# A nanobody against a histidine phosphatase family protein: review of a variant series

The nanobody covers a surface of two characters on its target, a histidine phosphatase family protein from Myxococcota. One part is helical and rich in leucine and phenylalanine. The other is made of loops that carry several acidic side chains among a few nonpolar ones.

Target sequence: MGQLVVVRHGQASLMKADYDELSEQGRAQAAALGRHLAEQGWSFDAVFTGPARRHRDTAALASDAARARGRSWPPAVEVPQLDEHDAFGLLSAAGSELSEVPEVLEGQRALRSATSAAERSRSFQRLFEAVMHRWFEGRFEPEGVETWPQFRARVREGLDAIIASRARRAIAFSSVGPLAVVLQRALGTDDAASFRTAWRLRNASLTTFVFDEAGRFTLDGFNALPHLADPRTWTFR

Starting nanobody (VHH) sequence: QLQLVESGGGLVQAGGSMRLSCAASRNFGGPLLGWHRQAPGKQRELVAKIYGGGTYYADSVKGRFTISRDNTKNTVYLQMNSLKVEDTAVYYCAAFRMELFETYWGQGTQVTVSS

Backbone model:
């Protein structure tokens, strides 16, 4: 019987040239996580990260905060398979190759006419989801962008390696896309339902699974933020 | 509005090198920048792109071309080495504006590789 805690990285700045850097709030979220885990007496015998800077920095800040409270974690092991899908590449290609698709055209128009940050965020999400559905279904596989089956296969490979490590309690730091695949493994959901669920994940949230040697892999907690008591610190991006 | 202007094209002998530049009228507005090309009678194709911390190259140019960016100059570059006749095309710079879900294109610059 093993336990896996998967953390969505802290908030990052998507609009900077180096969009892989944690924001100041993302750094605070990661530190709060480490403090909380240490205060609750959590220990881990394995730590894993995706390769992105935001994955590694979230893990490092959480580990440092836990150490400051007398709880040492083992060194993080990078798992390249837990990297995010190429969302920007996918959206860029969709802008030209799906320009005549009604849902994309309508979404693009809504995005251009948005007058508030909240409206822009909602409009962007709807457009993104329309593109993602085509990607899931194999109806959109642009050059230079990993396909959905390729992405799913590599994330499953990474998860299998974590399970095979025989850790009793592991923590992994990754992104929404890999979490969708991990959730799918546990719930048996189709691709769309898996992503709709994962898109609700907040930055620095904890999603917990239990597993055994018989191959069971069960969701035990979803999108928890016990380390962020003030909801004003909760972010989706 | 964002405007992209390519420069550096021209005539070059096969085996030669050339560096293309793309200057933007303002900050590119996003992490994804790319170079495309269109040969006579063919569709525009992706040559190289740079996004976040990564790059992509089409198989036909991998190992020969290098994309880079200089954010202080709002400029993206394409270094083209070991040029072949089949590299002859109009080369276009592209920037993706995520907030508008729109790709902005430069006017193009002609690259001609003679044998």
């Amino acid at each position: 019987m093993g336990q896996l805690v998967v953390v969505r990285h802290g908030q990052a700045s998507l609009m900077k040239a180096d969009y892989d850097e944690l924001s100041e709030q993302g750094r605070a979220q990661a530190a709060a996580l480490g403090r909380h885990l240490a205060e609750q007496g959590w220990s881990f015998d394995a730590v894993f990260t995706g390769p992105a800077r935001r994955h590694r920095d979230t893990a490092a800040l959480a580990s440092d905060a836990a150490r400051a409270r007398g709880r040492s974690w083992p060194p993080a092991v990078e798992v390249p398979q837990l990297d995010e899908h190429d969302a920007f590449g996918l959206l860029s290609a969709a802008g030209s190759e799906l320009s005549e698709v009604p849902e994309v055209l309508e979404g693009q128009r809504a995005l251009r006419s948005a007058t508030s940050a909240a409206e822009r965020s909602r409009s962007f999400q709807r457009l993104f989801e329309a593109v993602m559905h085509r990607w899931f279904e194999g109806r959109f596989e642009p050059e230079g962008v990993e396909t959905w089956p390729q992405f799913r296969a590599r994330v499953r490979e990474g998860l299998d390696a974590i399970i095979a490590s025989r850790a009793r309690r592991a923590i992994a730091f990754s992104s929404v896309g890999p979490l969708a695949v991990v959730l799918q493994r546990a719930l048996g959901t189709d691709d769309a339902a898996s992503f709709r669920t994962a898109w609700r994940l907040r930055n620095a949230s904890l999603t917990t699974f239990v597993f055994d040697e018989a191959g069971r892999f069960t969701l035990d907690g979803f999108n928890a933020l016990p380390h962020l008591a003030d909801p004003r610190t909760w972010t989706f991006r | 509005q964002l405007q992209l202007v390519e420069s550096g094209g021209g005539l070059v002998q096969a085996g030669g090198s050339m560096r293309l530049s793309c200057a933007a009228s303002r900050n590119f507005g996003g992490p994804l920048l790319g170079w495309h090309r269109q040969a006579p009678g063919k569709q525009r194709e992706l040559v190289a792109k740079i996004y976040g911390g990564g790059t992509y190259y089409a198989d036909s140019v991998k190992g020969r071309f290098t994309i880079s960016r200089d954010n202080t100059k709002n400029t993206v570059y394409l270094q083209m080495n070991s040029l072949k006749v089949e590299d002859t095309a109009v080369y276009y710079c592209a920037a993706f504006r995520m907030e508008l879900f729109e790709t902005y294109w430069g006017q193009g610059t002609q690259v001609t590789v003679s044998s």

All structures and outcomes here come from computational prediction, and real binding may differ. Residues are numbered sequentially along each chain, not by an antibody scheme.

In the starting design, the binder's CDR3 lays Phe96, Met98 and Phe101 against the helices, while its Glu102 forms a salt bridge with target Arg112. From CDR2, Lys49 pairs with target Asp86 and hydrogen-bonds to the backbone of target Gly144. Each variant is built on the baseline, meaning the best design so far, and compared with it.

## Y56N

Binder Tyr56, in CDR2, hydrogen-bonds to the target's Glu143 and rests against that residue and Gly144. With asparagine in its place, predicted affinity falls, and the starting design remains the baseline.

Asn56 touches target Gly144 and bonds to its backbone but loses Glu143. The shorter side chain probably cannot replace the reach and surface of the tyrosine.

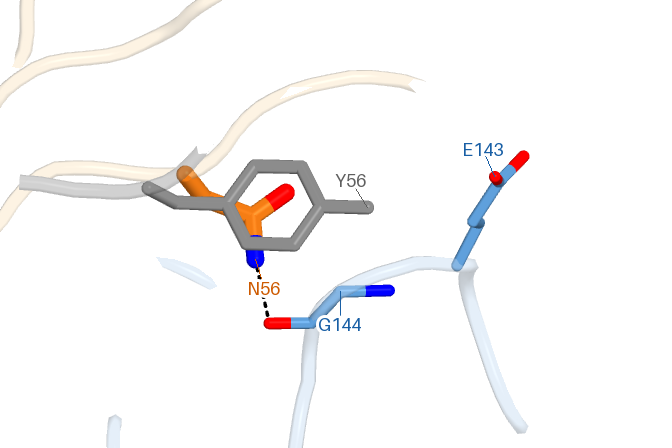
Y56N beside target Glu143 and Gly144, with the old side chain in gray, the new one in orange and target residues in blue. Each close-up shows one of several predicted models, with close polar atoms joined by dashes; the text counts only contacts that most of the models share.

## G52Y and E99V

Both binder positions make only marginal contact, Gly52 in CDR2 with target Tyr19 and Glu99 in CDR3 with target Leu111. Together, the substitutions are predicted to weaken binding, and neither is kept.

Tyr52 lies against the target's Tyr19, Asp20, Arg54 and Phe88, with a backbone hydrogen bond to Tyr19, and Val99 meets target Met15. However, binder Tyr56 loses its hydrogen bond to target Glu143. The added bulk may shift CDR2, though the effects of the two substitutions cannot be separated.

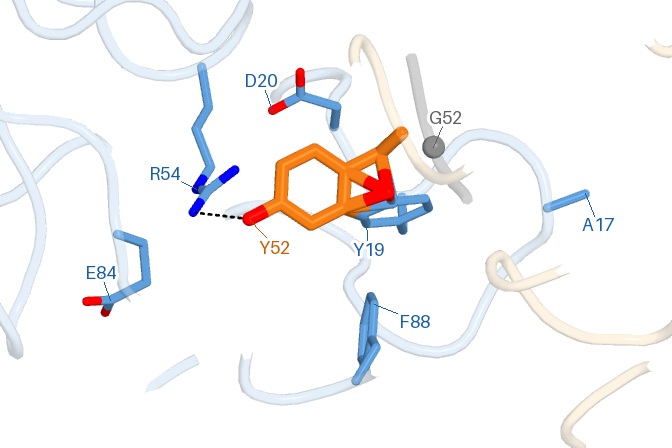
G52Y among target residues including Tyr19, Asp20, Arg54 and Phe88.

## P31F

Pro31, in the binder's CDR1, sits against the target's Tyr19 and Phe88. Predicted affinity rises when it becomes phenylalanine, making this variant the baseline.

Phe31 only grazes target Phe88, while binder Tyr51 gains contact with that ring. These contacts do not readily explain the gain; removing the proline may let the loop settle differently.

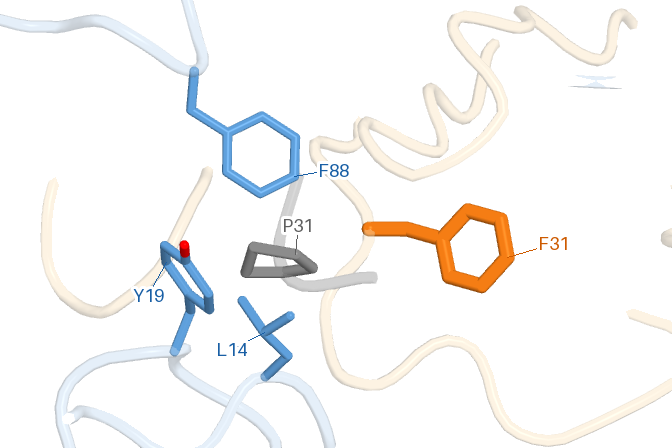
P31F with target Leu14, Tyr19 and Phe88.

## G29I and Y51R

Binder Gly29, in CDR1, scarcely reaches target Ala17, and Tyr51, in CDR2, now leans on target Tyr19 and Phe88. The pair is predicted to strengthen binding, and both substitutions are carried forward.

Ile29 packs against target Ala17. Arg51 stays on target Phe88 and donates a hydrogen bond to the backbone of target Asp18. Elsewhere, binder Met98 gains target Ala87, and binder Phe96 loses target Phe88. Added nonpolar surface and a positive charge beside an acidic loop could each help, but neither is tested alone.

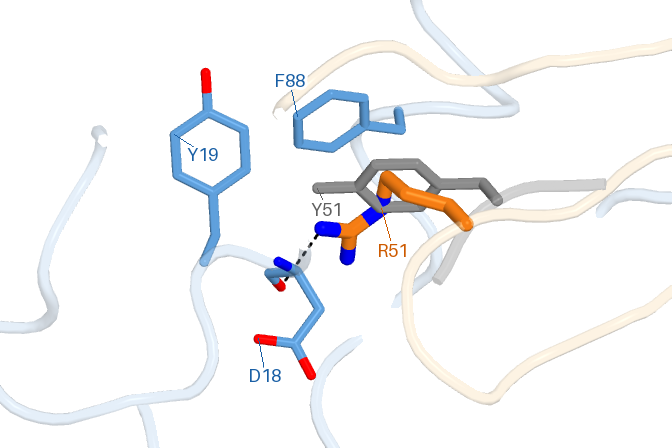
Y51R with target Asp18, Tyr19 and Phe88.

## M98A

Met98, in the binder's CDR3, touches the target's Ala87, Phe88, Leu91 and Phe124. Trimming it to alanine leaves predicted affinity about level, and the baseline keeps methionine.

Ala98 retains only target Phe88. The methionine's other contacts apparently add little on balance, perhaps because holding a flexible side chain still has its own cost.

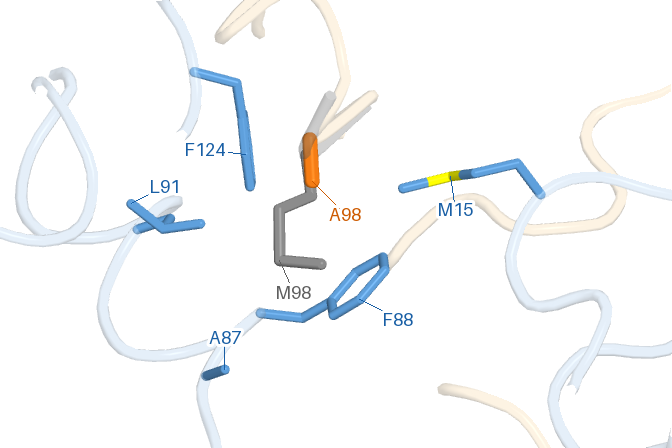
M98A with target Met15, Ala87, Phe88, Leu91 and Phe124.

## F96P and F101L

In CDR3, binder Phe96 rests on target Leu91 and Ser92, while Phe101 lies among the target's Leu91, Ala94, Gly95, Val104, Gln108 and Leu127. Predicted affinity falls sharply when both are replaced, so the baseline stands.

The variant has no reliably predicted position on the target, leaving no new contacts to read. Loss of either ring could be responsible, as could the backbone restriction imposed by proline.

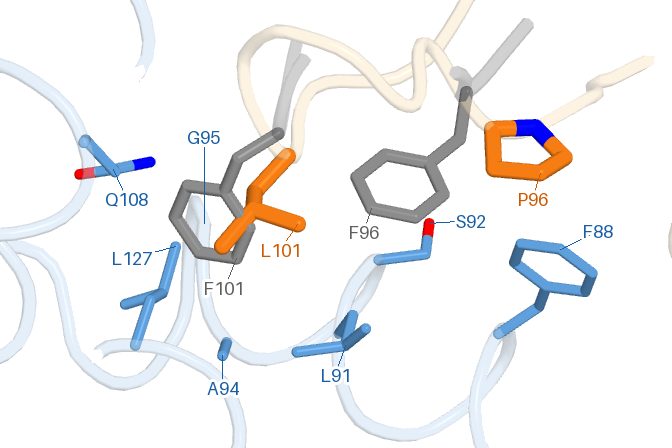
F96P and F101L with target residues including Leu91, Ser92, Gln108 and Leu127.

## R51H and F96M

Binder Arg51 bonds to the backbone of target Asp18 and touches target Phe88; binder Phe96 covers target Leu91 and Ser92. This combination is predicted to weaken binding greatly and is set aside.

Again, no dependable complex emerges. Histidine is shorter than arginine and mostly uncharged, and methionine lacks a flat ring, so either substitution might contribute.

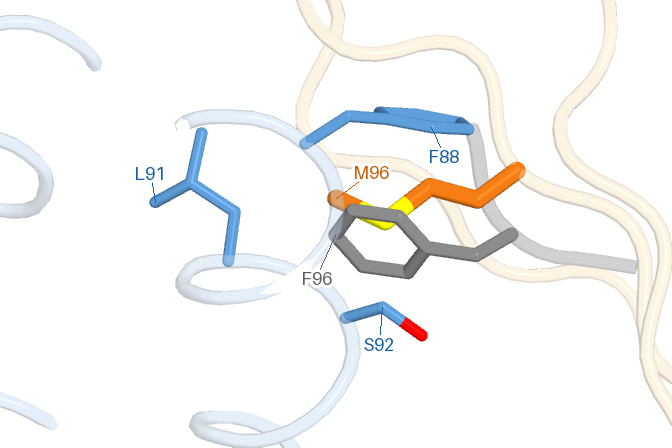
F96M with target Phe88, Leu91 and Ser92.

## F96L

Here leucine is the only change, replacing the binder's Phe96 over target Leu91 and Ser92. The result is a steep fall in predicted affinity, and phenylalanine stays.

The nanobody cannot be placed with confidence, and this time a single substitution accounts for it. Since leucine is also hydrophobic, the ring's size and shape probably matter, either against the helix or in supporting CDR3. Losing that ring could also explain the two preceding variants.

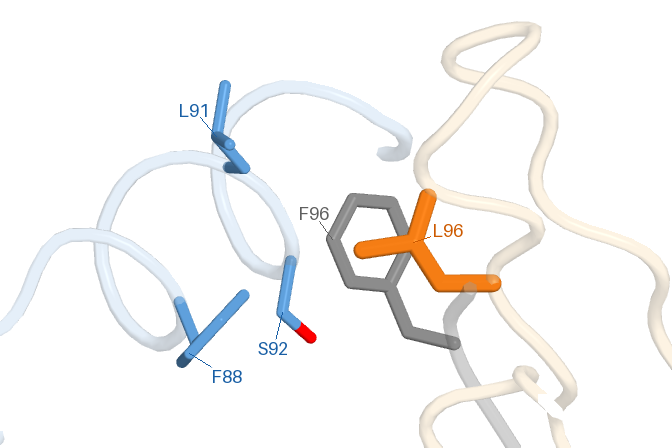
F96L with target Phe88, Leu91 and Ser92.

## F101P

Binder Phe101 spans the helical patch from target Leu91, Ala94 and Gly95 across to Val104, Gln108 and Leu127. With proline here, predicted affinity is essentially unchanged, and the substitution is not adopted.

Pro101 contacts target Phe124 and Leu127. Binder Leu100 gains a backbone hydrogen bond to target Arg120, and binder Phe96 regains target Phe88. A rearranged loop seems to compensate for the missing ring.

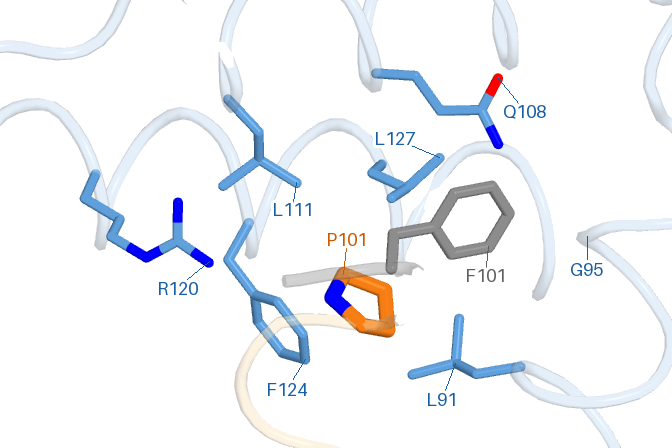
F101P with target residues including Leu91, Arg120, Phe124 and Leu127.

## F101L

Leucine now replaces the same binder ring, in its seat between target Leu91, Gln108 and their neighbours. The substitution is predicted to weaken binding, so Phe101 remains.

Leu101 touches the target's Leu91, Leu111, Phe124 and Leu127 but gives up Ala94, Gly95, Val104 and Gln108. Binder Phe96 again picks up target Phe88. Leucine may fill the patch less well than phenylalanine while lacking the compensating backbone bond seen with proline.

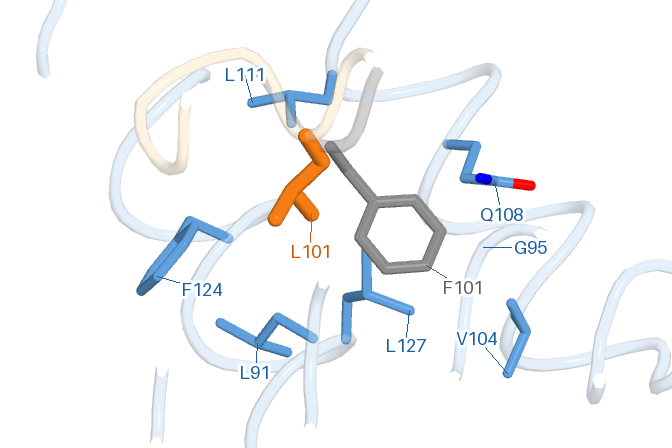
F101L with target residues including Leu91, Val104, Leu111, Phe124 and Leu127.

## G30Y

Gly30, in the binder's CDR1, brushes the target's Lys16, Ala17 and Phe88. Predicted affinity falls with tyrosine at this position, and glycine is retained.

Tyr30 presses against target Lys16 and Ala17. Binder Phe96 gains target Phe88, while binder Met98 loses target Ala87. The contacts give no clear cause, although the loop may depend on glycine's small size or flexibility.

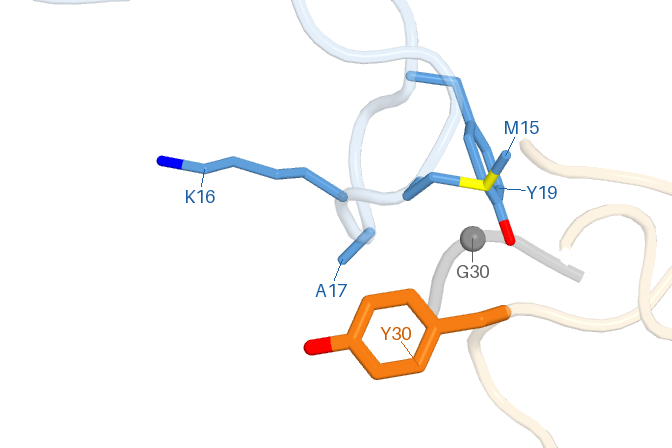
G30Y with target Met15, Lys16, Ala17 and Tyr19.

## R51L and F101L

This variant changes binder Arg51, which contacts target Asp18 and Phe88, together with binder Phe101 on the helical patch. The two leucines are predicted to weaken binding, leaving the baseline as it is.

Leu51 lies against target Tyr19 and Phe88, but its side chain cannot hydrogen-bond to Asp18. Leu101 meets target Leu91, Leu111 and Leu127, and binder Phe96 gains target Phe88. Because F101L is unfavorable by itself, the effect of R51L remains uncertain.

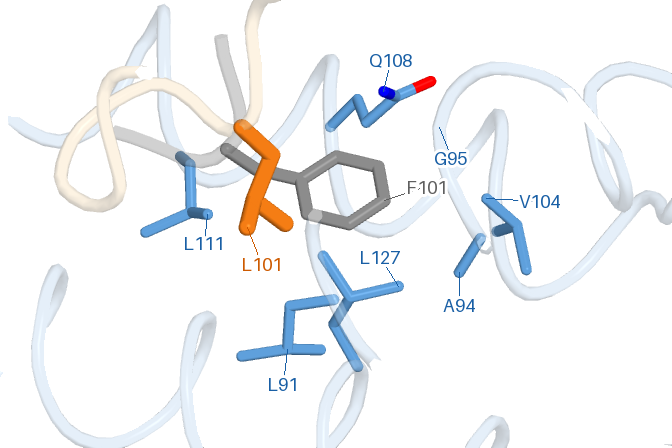
F101L with target residues including Leu91, Gln108, Leu111 and Leu127.

## E99F and F101D

Binder Glu99 makes only glancing contact with target Leu111 and Phe124, whereas nearby Phe101 is well seated on the helices. With both substituted, predicted affinity falls far below the baseline, and neither change is kept.

The prediction yields no trustworthy binding arrangement. Putting aspartate's charge into a largely nonpolar patch is a plausible cause, but E99F may also contribute.

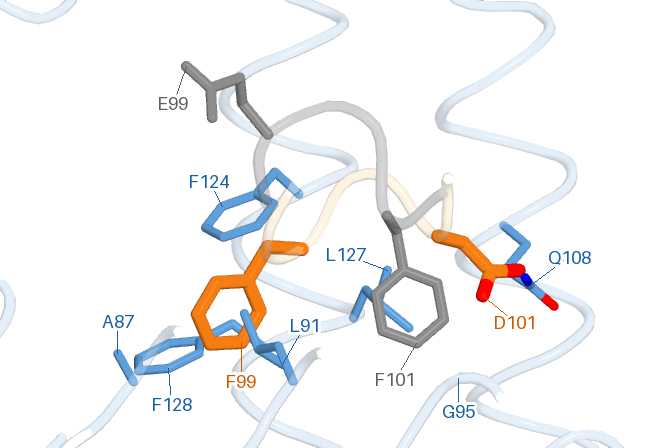
E99F and F101D laid onto the baseline's pose, with target residues including Leu91, Gln108, Phe124 and Leu127.

## E99D

This substitution keeps the charge of binder Glu99, at the fringe of target Leu111 and Phe124, and shortens it by one methylene group. Predicted affinity rises, and the variant becomes the baseline.

Asp99 rests against target Met15, as binder Phe31 now does. Binder Arg51 gains a salt bridge with target Asp20 and a hydrogen bond to the backbone of target Leu14. The benefit probably comes from this broader fit to the target loop, since Val99 also reaches Met15 in a variant that fares worse.

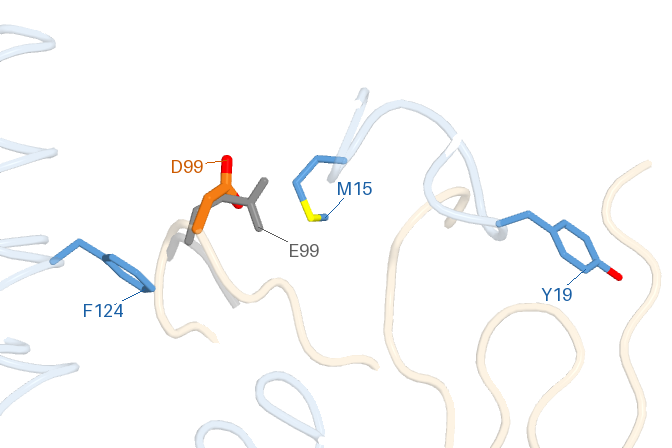
E99D with target Met15, Tyr19 and Phe124.

## The design with G29I, P31F, Y51R and E99D

The best design of the series carries these four substitutions. Its predicted affinity is far above that of the start, and its interface is modelled with confidence.

Final sequence: QLQLVESGGGLVQAGGSMRLSCAASRNFIGFLLGWHRQAPGKQRELVAKIRGGGTYYADSVKGRFTISRDNTKNTVYLQMNSLKVEDTAVYYCAAFRMDLFETYWGQGTQVTVSS

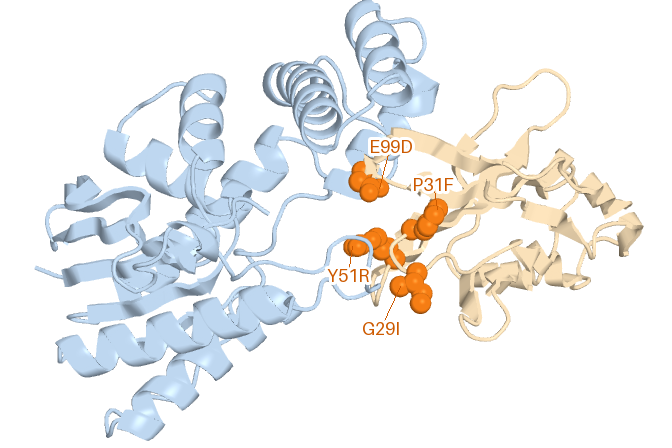
The whole final complex, with the target in pale blue, the binder in pale orange and the side chains that differ from the start as orange spheres.

## What this target wants from a binder

On the helices, the predictions favor aromatic side chains from CDR3. Binder Phe96, over target Leu91 and Ser92, is the clearest requirement, as every variant lacking it suffers a large predicted loss. At binder position 101, phenylalanine suits the nonpolar patch and proline does about as well, while leucine does worse and a negative charge is suspect. Binder Met98 tolerates alanine despite its broad contacts.

On the loops, the predictions favor polar partners with reach: binder Tyr56 for target Glu143 and, alongside the short Asp99, binder Arg51 for target Asp20. The final model also pairs binder Lys49 with target Asp86, framework Arg69 and Asn71 with target Asp18 and, on the helices, binder Glu102 with target Arg112, though no variant tests these.

In CDR1, the predictions favor Phe31 and Gly30, with Ile29 supported only in combination with Arg51. They argue against adding bulk simply to gain contact: tyrosine at binder position 30, or at 52 together with Val99, makes new contacts with the target yet lowers predicted affinity.